# Side-chain swaps in a minibinder against a heme-degrading domain-containing protein

The target was a heme-degrading domain-containing protein from Microbacteriaceae.

Target sequence: MSTTPDPAARDLLPILQEQNDRIGFVSFDHDDAFALGSALVQRAVAEGLAITVSIVFGEQRVFHAARPGTTADNDDWLARKFRVVSRYNVPSFLVSTKYRARGQDFNDATGLPINLYAAAGGAFPLRVNGSLIGMLGVSGLHESIDHDLAVWALESVRVASA

Starting binder: MTKKEKRILKYYKVAYKYLLSELLKSEEMSPEEVKEFYKNYVYAQLKMMGFSDKVIKEIQRLVFGE

Here is the predicted structure of the unmutated complex.
Amino acid sequence: MSTTPDPAARDLLPILQEQNDRIGFVSFDHDDAFALGSALVQRAVAEGLAITVSIVFGEQRVFHAARPGTTADNDDWLARKFRVVSRYNVPSFLVSTKYRARGQDFNDATGLPINLYAAAGGAFPLRVNGSLIGMLGVSGLHESIDHDLAVWALESVRVASA
Amino acid sequence: MTKKEKRILKYYKVAYKYLLSELLKSEEMSPEEVKEFYKNYVYAQLKMMGFSDKVIKEIQRLVFGE
């Protein structure tokens, strides 16, 4: 078991929950996925960000691009973050922050294997009319920054949403 | 401040505390190093959100106590 419950994580939870409740779409297809992923990659090029960006619709990888400074280890991180989002239907940062607020290690507390599940920020559900249809993932920077980049992209890209 | 600006301010006030707490536990960065790193990151992030330099500086002032 890790440590003392973290008050900063506790204070962050309602803000992350508000993001999760607010961010969603009325439609989202393959073209939207290309626009979303491209916005992140273009930003990564402009700012020199060493990130890997991935978007999946279930088992289908509909966007995947890696910037210099990343490796196959980032792909593994993304797969593990995606398993958390798929399991809990919330952003991986929300899960990470919840366990940190409790002073618990996610994998110890849940019994989920660390080689398959990583509760770390950077993966965010893609929902259409409230239903999970896919996930966006960012890996390469601090978990809070990976998450923040994902939220920025979701909010700033003009896709067909209500 | 607009409603969007207030929401962003609230997020970064708490997110800074979260990051500071995590990085100080790791002993990899001093509080001053964390502040400078995150201040620069927040500038870039808000720029990408389309905020003016004036609004960005005001948010930074309120988040980082300057």
């Amino acid at each position: 078991m890790s440590t003392t419950p973290d008050p900063a994580a506790r204070d962050l939870l309602p803000i992350l929950q508000e993001q999760n409740d607010r961010i969603g779409f009325v439609s989202f297809d393959h073209d939207d996925a290309f626009a979303l992923g491209s916005a992140l990659v273009q930003r990564a090029v402009a700012e020199g960000l060493a990130i890997t960006v991935s978007i999946v619709f279930g088992e289908q990888r509909v966007f995947h691009a890696a910037r210099p400074g990343t490796t196959a280890d980032n792909d593994d991180w993304l797969a593990r973050k995606f398993r958390v989002v798929s399991r809990y239907n919330v952003p991986s940062f929300l899960v990470s922050t919840k366990y940190r607020a409790r002073g618990q290690d996610f994998n110890d507390a849940t019994g989920l294997p660390i080689n398959l599940y990583a509760a770390a920020g950077g993966a965010f559900p893609l929902r259409v009319n409230g239903s999970l249809i896919g996930m966006l993932g960012v890996s390469g920077l601090h978990e809070s920054i990976d998450h923040d980049l994902a939220v920025w992209a979701l909010e700033s890209v003009r896709v067909a949403s209500a | 401040m607009t409603k969007k600006e207030k929401r962003i301010l609230k997020y970064y006030k708490v997110a800074y505390k979260y990051l500071l707490s995590e990085l100080l536990k790791s002993e990899e960065m001093s509080p001053e190093e964390v502040k400078e790193f995150y201040k620069n990151y927040v500038y870039a992030q808000l720029k990408m959100m389309g905020f003016s330099d004036k609004v960005i500086k005001e948010i930074q002032r309120l988040v980082f106590g300057e």

Every structure and outcome described here was predicted by a model, not measured by experiment.

1. The first round combined R7G/Q45L. In binder helix 1, R7 had formed a salt bridge with target E155 and lain against the like-charged R22; in helix 2, Q45 had hydrogen-bonded to target R43 and D148. With R7G/Q45L, predicted binding weakened sharply, and the starting design remained the baseline. The variant could not be placed reliably on the target. Losing polar links on both helices may have been responsible, but neither swap could be singled out.

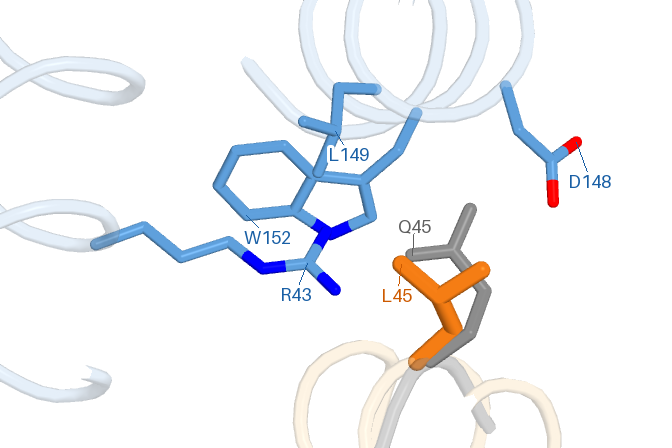
Q45L, overlaid on the earlier pose, with the old side chain in gray, the new in orange, and target R43, D148, L149 and W152 in blue. These views use one predicted model apiece and draw its polar contacts as dashes; the text counts only contacts that most of the models share.

2. V14I enlarged a helix 1 valine that rested against target D11, L12 and I15. Carrying V14I, the binder was predicted to be about as strong as the baseline, which stayed unchanged. Isoleucine touched target A8, D11 and L12, while binder R7 lost its salt bridge. The site seemed to have room for another branched side chain, with no net benefit.

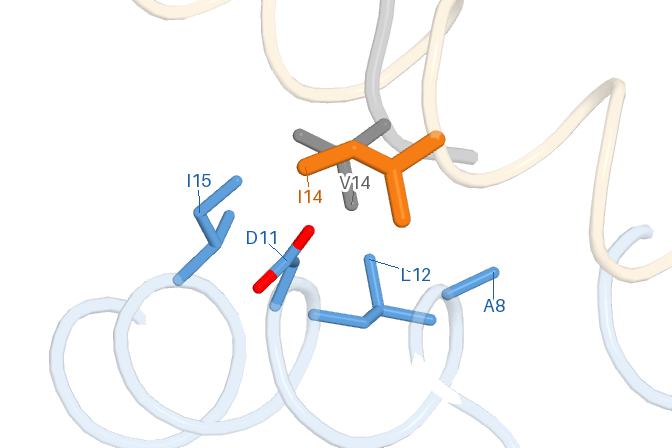
V14I beside target A8, D11, L12 and I15.

3. Y11L replaced a helix 1 tyrosine that lay against target L12, I15 and D148 and hydrogen-bonded to the last. Per the model, Y11L probably impaired recognition severely, and it was dropped. No dependable bound arrangement emerged. Leucine is hydrophobic, but presumably could not replace a ring that covered nonpolar surface while delivering a hydroxyl to a carboxylate.

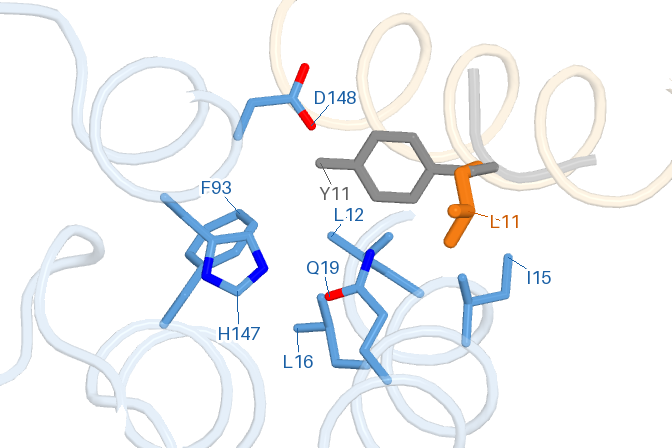
Y11L, overlaid on the earlier pose, among target L12, I15, F93 and D148.

4. V14N/Q45M altered both helices, where V14 had touched target D11, L12 and I15, and Q45 had hydrogen-bonded to target R43 and D148. Predicted affinity was heavily compromised, and the baseline stood. The binder's position became uncertain. A polar amide on a largely nonpolar patch, a thioether in place of a hydrogen-bonding group, or both could have been the cause.

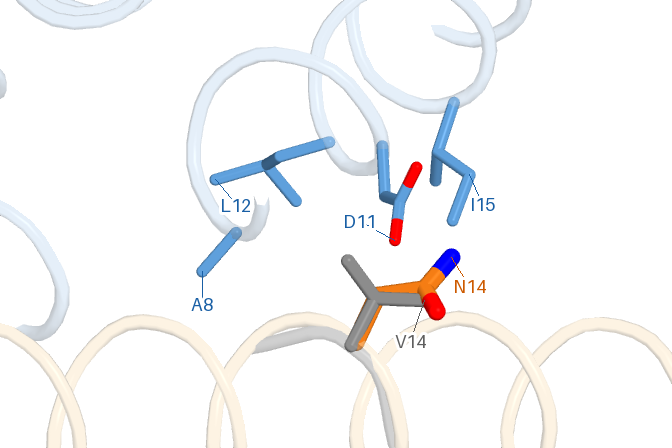
V14N, overlaid on the earlier pose, near target A8, D11, L12 and I15.

5. K17R exchanged a helix 1 lysine that only grazed target A8. The K17R variant was predicted to bind better and became the baseline. Arginine settled against target A8 and formed a salt bridge with D11. Since the charge was unchanged, the gain probably came from the reach and broad hydrogen-bonding edge of the guanidinium group.

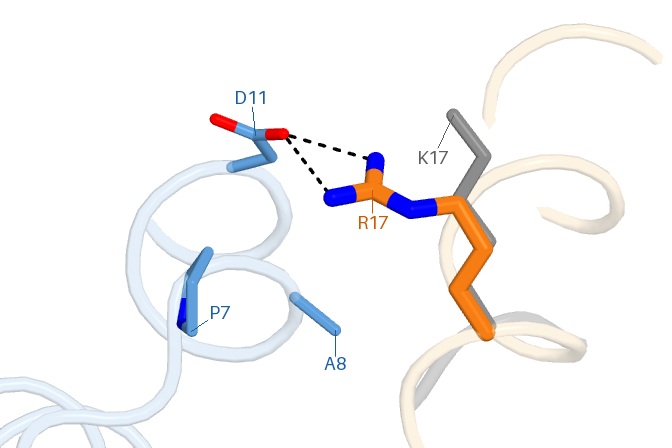
K17R beside target P7, A8 and D11.

6. E22L removed a helix 1 glutamate that made a salt bridge to target R100 and a hydrogen bond to H142, close to the like-charged E143. The computed outcome was a large loss of binding, and the swap was discarded. The binder docked differently, with leucine against target E155 and V159. A polar group here appeared to help hold the original orientation.

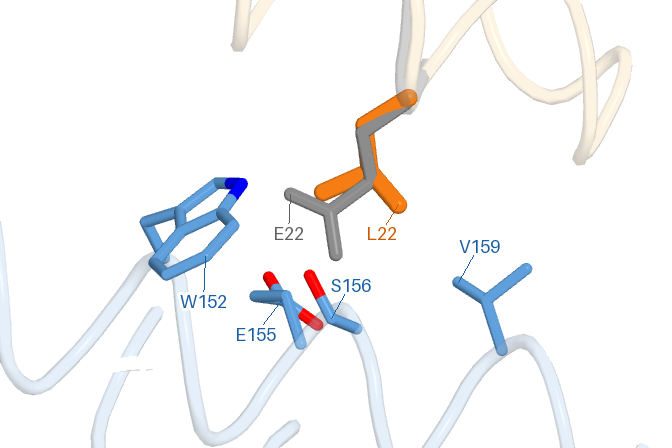
E22L, with the old binder overlaid on the new pose, near target W152, E155, S156 and V159.

7. S21H/E22M changed neighbors in helix 1: S21 had hydrogen-bonded to target D6 and R100, and E22 had engaged target R100 and H142. With this pair, modelled binding weakened greatly, and neither swap was kept. The model found no convincing placement. Disrupting the polar network around target R100 was a plausible cause, although the bulky histidine and the nonpolar methionine could not be judged separately.

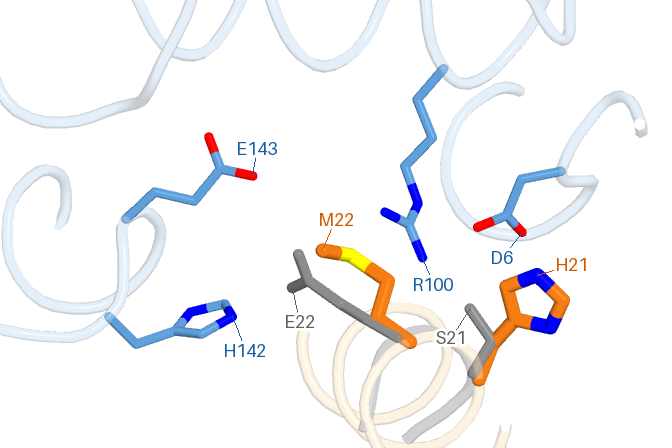
S21H/E22M, overlaid on the earlier pose, near target D6, R100, H142 and E143.

8. K10W replaced a helix 1 lysine that leaned on target I15. Carrying K10W, the binder was expected to be far weaker than the baseline, so lysine stayed. Tryptophan only brushed I15, and binder R7 no longer lay against target R22. A rigid indole may have fitted less well than a flexible chain, though these modest changes hardly explained so large a loss.

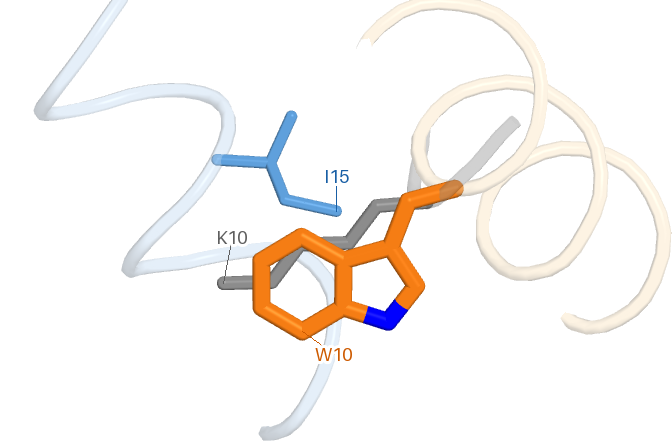
K10W beside target I15.

9. R7K shortened a helix 1 arginine that, in this baseline, rested against target R22 despite their shared charge. Per the model, R7K probably impaired recognition, and it was not retained. Lysine formed a salt bridge with target E18 but remained near R22, and the backbone of binder M48 lost its hydrogen bond to target W152. The new ion pair apparently did not repay the lost contacts.

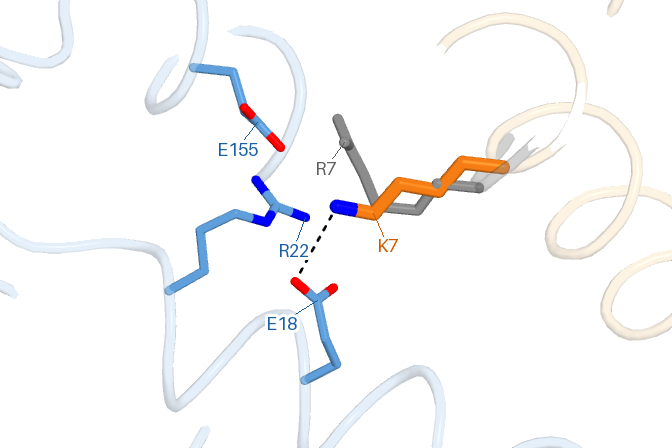
R7K among target E18, R22 and E155.

10. Y12L replaced a helix 1 tyrosine that touched target D148 and hydrogen-bonded to it. Computed affinity was badly compromised, leaving the baseline in place. Leucine made no lasting contact, and hydrogen bonds elsewhere disappeared: binder S21 to target D6, binder Q45 to the D148 backbone, and binder M48 to target W152. The tyrosine may therefore have helped seat the whole binder.

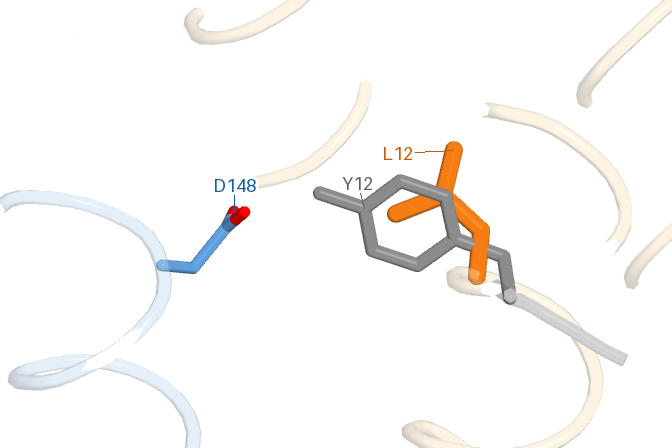
Y12L beside target D148.

11. Y12N put a small polar residue in place of the same tyrosine, the partner of target D148. The Y12N variant was predicted to bind much worse and was set aside. Asparagine scarcely reached D148, while binder Y11 lost its own bond to that residue and met target F93, S144 and H147. Together with round 10, this suggested that position 12 needed both length and a hydrogen-bonding tip.

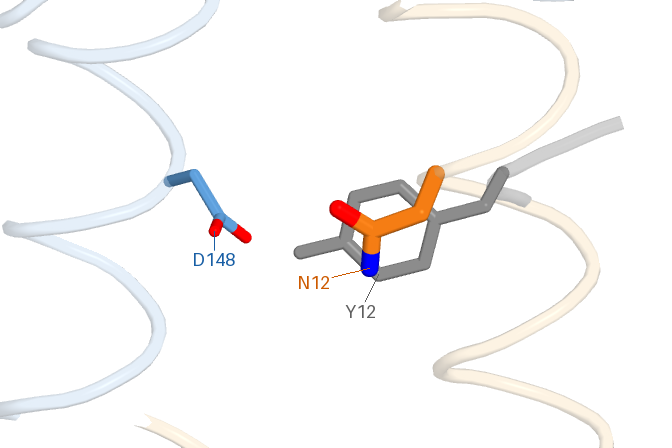
Y12N beside target D148.

12. L19F introduced a ring where a helix 1 leucine touched target H142. The predicted outcome was a large gain in binding, and L19F joined K17R in the baseline. Phenylalanine met the same histidine, while binder Y12 kept its hydrogen bond to target D148 but lost its close packing there. An aromatic face may have suited the imidazole better, although no new partner accounted for the size of the gain.

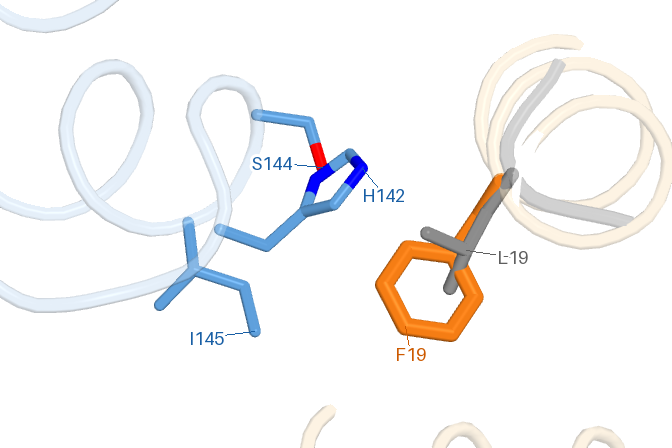
L19F beside target H142, S144 and I145.

13. R17N replaced the helix 1 arginine that lay against target A8 and paired with D11. With R17N, predicted binding weakened, so arginine was retained. Asparagine made only glancing contact with A8 and no salt bridge, although binder Y18 gained contacts with target A8 and R100. As in round 5, a long cation able to reach D11 seemed to matter.

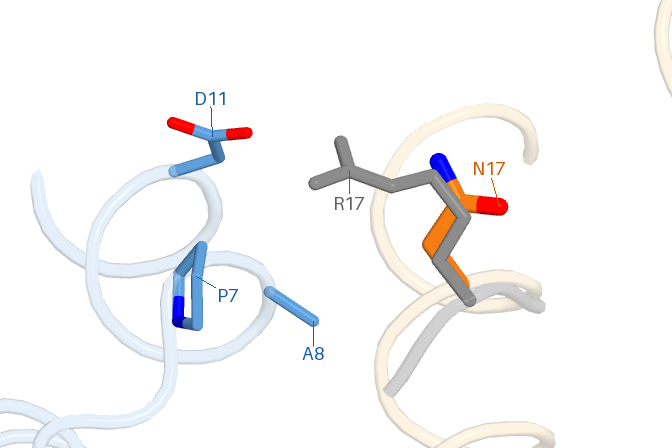
R17N beside target P7, A8 and D11.

14. V14T introduced a hydroxyl where the helix 1 valine met target D11, L12 and I15. Carrying V14T, the binder was modelled as essentially no different from the baseline, and valine stayed. Threonine kept those partners, and binder L23 came against target H142. Valine, isoleucine and threonine all branch at the beta carbon, so shape may have counted for more here than strict hydrophobicity.

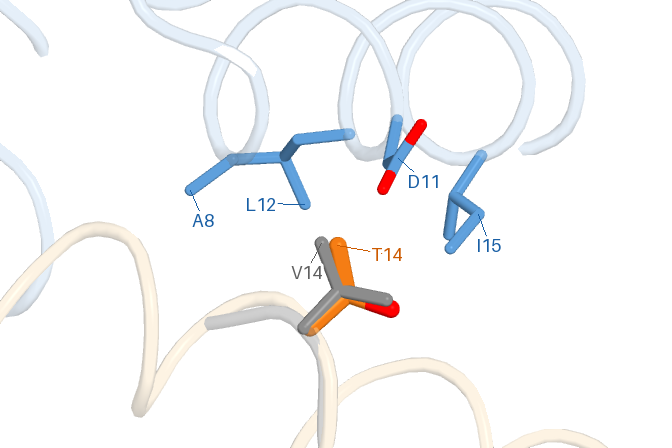
V14T beside target A8, D11, L12 and I15.

15. E22L was tried again, now with F19 nearby in helix 1, removing the glutamate's links to target R100 and H142. Per the model, it probably impaired recognition severely, and it was rejected. This time no trustworthy docking was found. The phenylalanine apparently could not compensate for a nonpolar side chain facing R100.

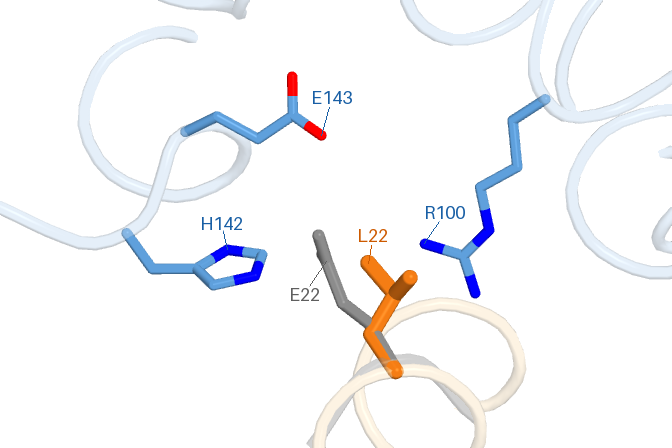
E22L, overlaid on the earlier pose, near target R100, H142 and E143.

16. Y18E replaced a helix 1 tyrosine nestled among target A9, L12, F93, T97 and R100 and hydrogen-bonded to E143. Predicted affinity was compromised, and tyrosine was kept. Glutamate touched target A8, A9 and L12 and formed a salt bridge with R100, but sat near the like-charged D6; binder S21 also lost its bond to R100. Charge pairing was probably a poor trade for a ring that filled the site.

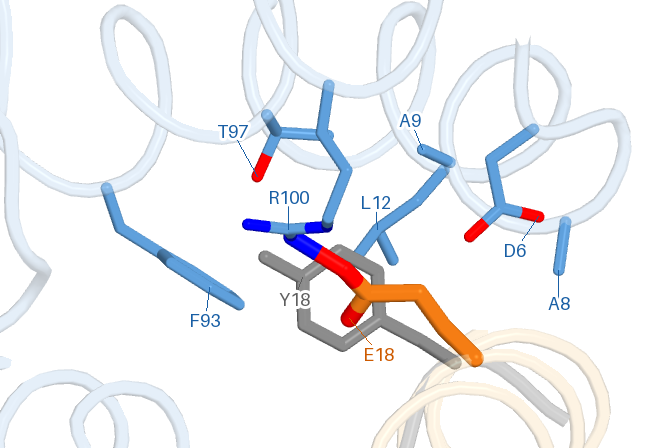
Y18E among target D6, A9, L12, F93, T97 and R100.

17. E22S/M48Y changed the helix 1 glutamate that engaged target R100 and H142, and a helix 2 methionine lying against target R43 and W152. The variant was predicted to bind better, and both swaps entered the baseline. Serine hydrogen-bonded to R100, while tyrosine kept the methionine's contacts and added target E47. Binder Y18 also gained contacts with target R100 and E143. Serine may have preserved a polar link without repelling E143, and tyrosine may have covered more surface, but their contributions were not separated.

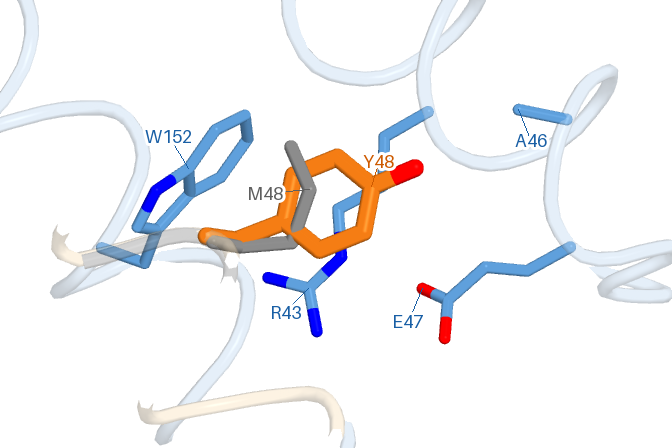
M48Y beside target R43, A46, E47 and W152.

18. S21N/K25S altered helix 1 where S21 hydrogen-bonded to target D6 and R100, and binder K25 sat near the like-charged R100. The computed outcome was no real change in binding, and the pair was not adopted. Asparagine bonded only to D6, serine 25 had no persistent partner, and binder Y18 lost a hydrogen bond to R100. Relief of repulsion may have offset the lost bonds.

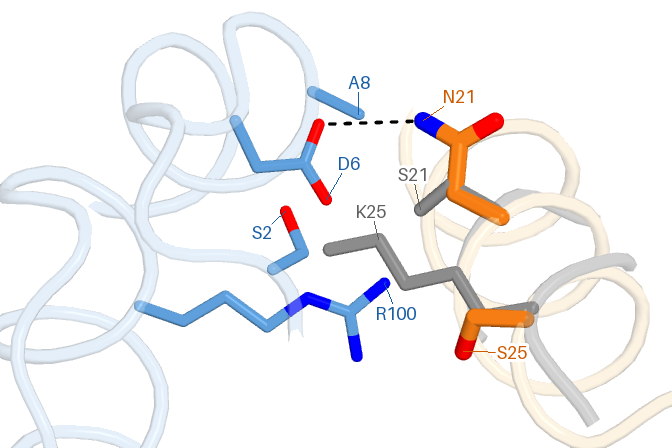
S21N/K25S near target S2, D6, A8 and R100.

19. Y38F removed the hydroxyl from a helix 2 tyrosine that had no regular contact with the target. With Y38F, predicted binding weakened, and the baseline held. Phenylalanine likewise stayed off the target; binder Y12 regained packing against target D148, and binder Y18 lost a hydrogen bond to target R100. The contacts gave no clear explanation, though an indirect effect on the binder's shape was possible.

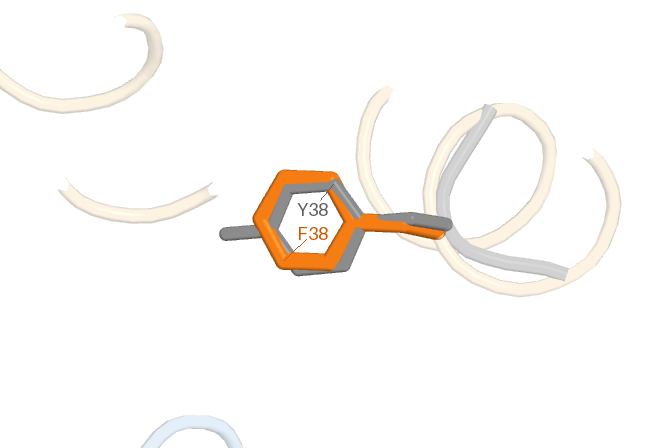
Y38F, with no target residue close enough to be drawn.

The best design overall came from round 17 and carried K17R/L19F/E22S/M48Y. It was predicted to bind far better than the starting design, through a confidently modelled interface.

Final binder: MTKKEKRILKYYKVAYRYFLSSLLKSEEMSPEEVKEFYKNYVYAQLKYMGFSDKVIKEIQRLVFGE

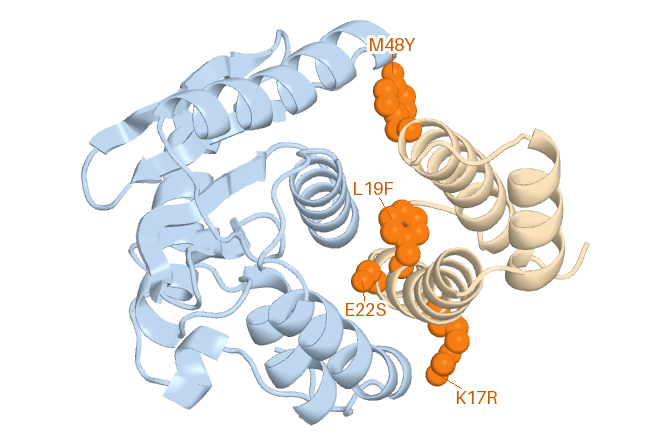
The whole final complex, with the target in pale blue, the binder in pale orange, and the side chains of K17R/L19F/E22S/M48Y as orange spheres.

The predictions favored an interface carried mainly by binder helix 1. They preferred tyrosines at 11 and 12, long enough to hydrogen-bond to target D148, and another at 18 to fill the site beside target F93 and R100. They also favored arginine at 17 for target D11, phenylalanine at 19 for target H142, and a beta-branched residue at 14 against target L12. Around target D6 and R100, compact polar residues at binder 21 and 22 were accepted, and a negative charge at 22 was not essential, at least alongside Y48.

On helix 2, the favored design used Q45 to hydrogen-bond to target R43, and Y48 to cover target R43, E47 and W152. Binder F37 and Y41 lay against target I145, with Y41 also bonding to D148, but neither was varied.

The predictions argued against shortening the helix 1 tyrosines or R17, placing a nonpolar residue at 22, putting tryptophan at 10 or lysine at 7, and removing the hydroxyl of Y38. Nonpolar residues at 45 were also suspect, though they appeared only in paired swaps. A new salt bridge was not enough on its own: in these models it accompanied a gain when packing grew with it, and a loss when it displaced existing contacts.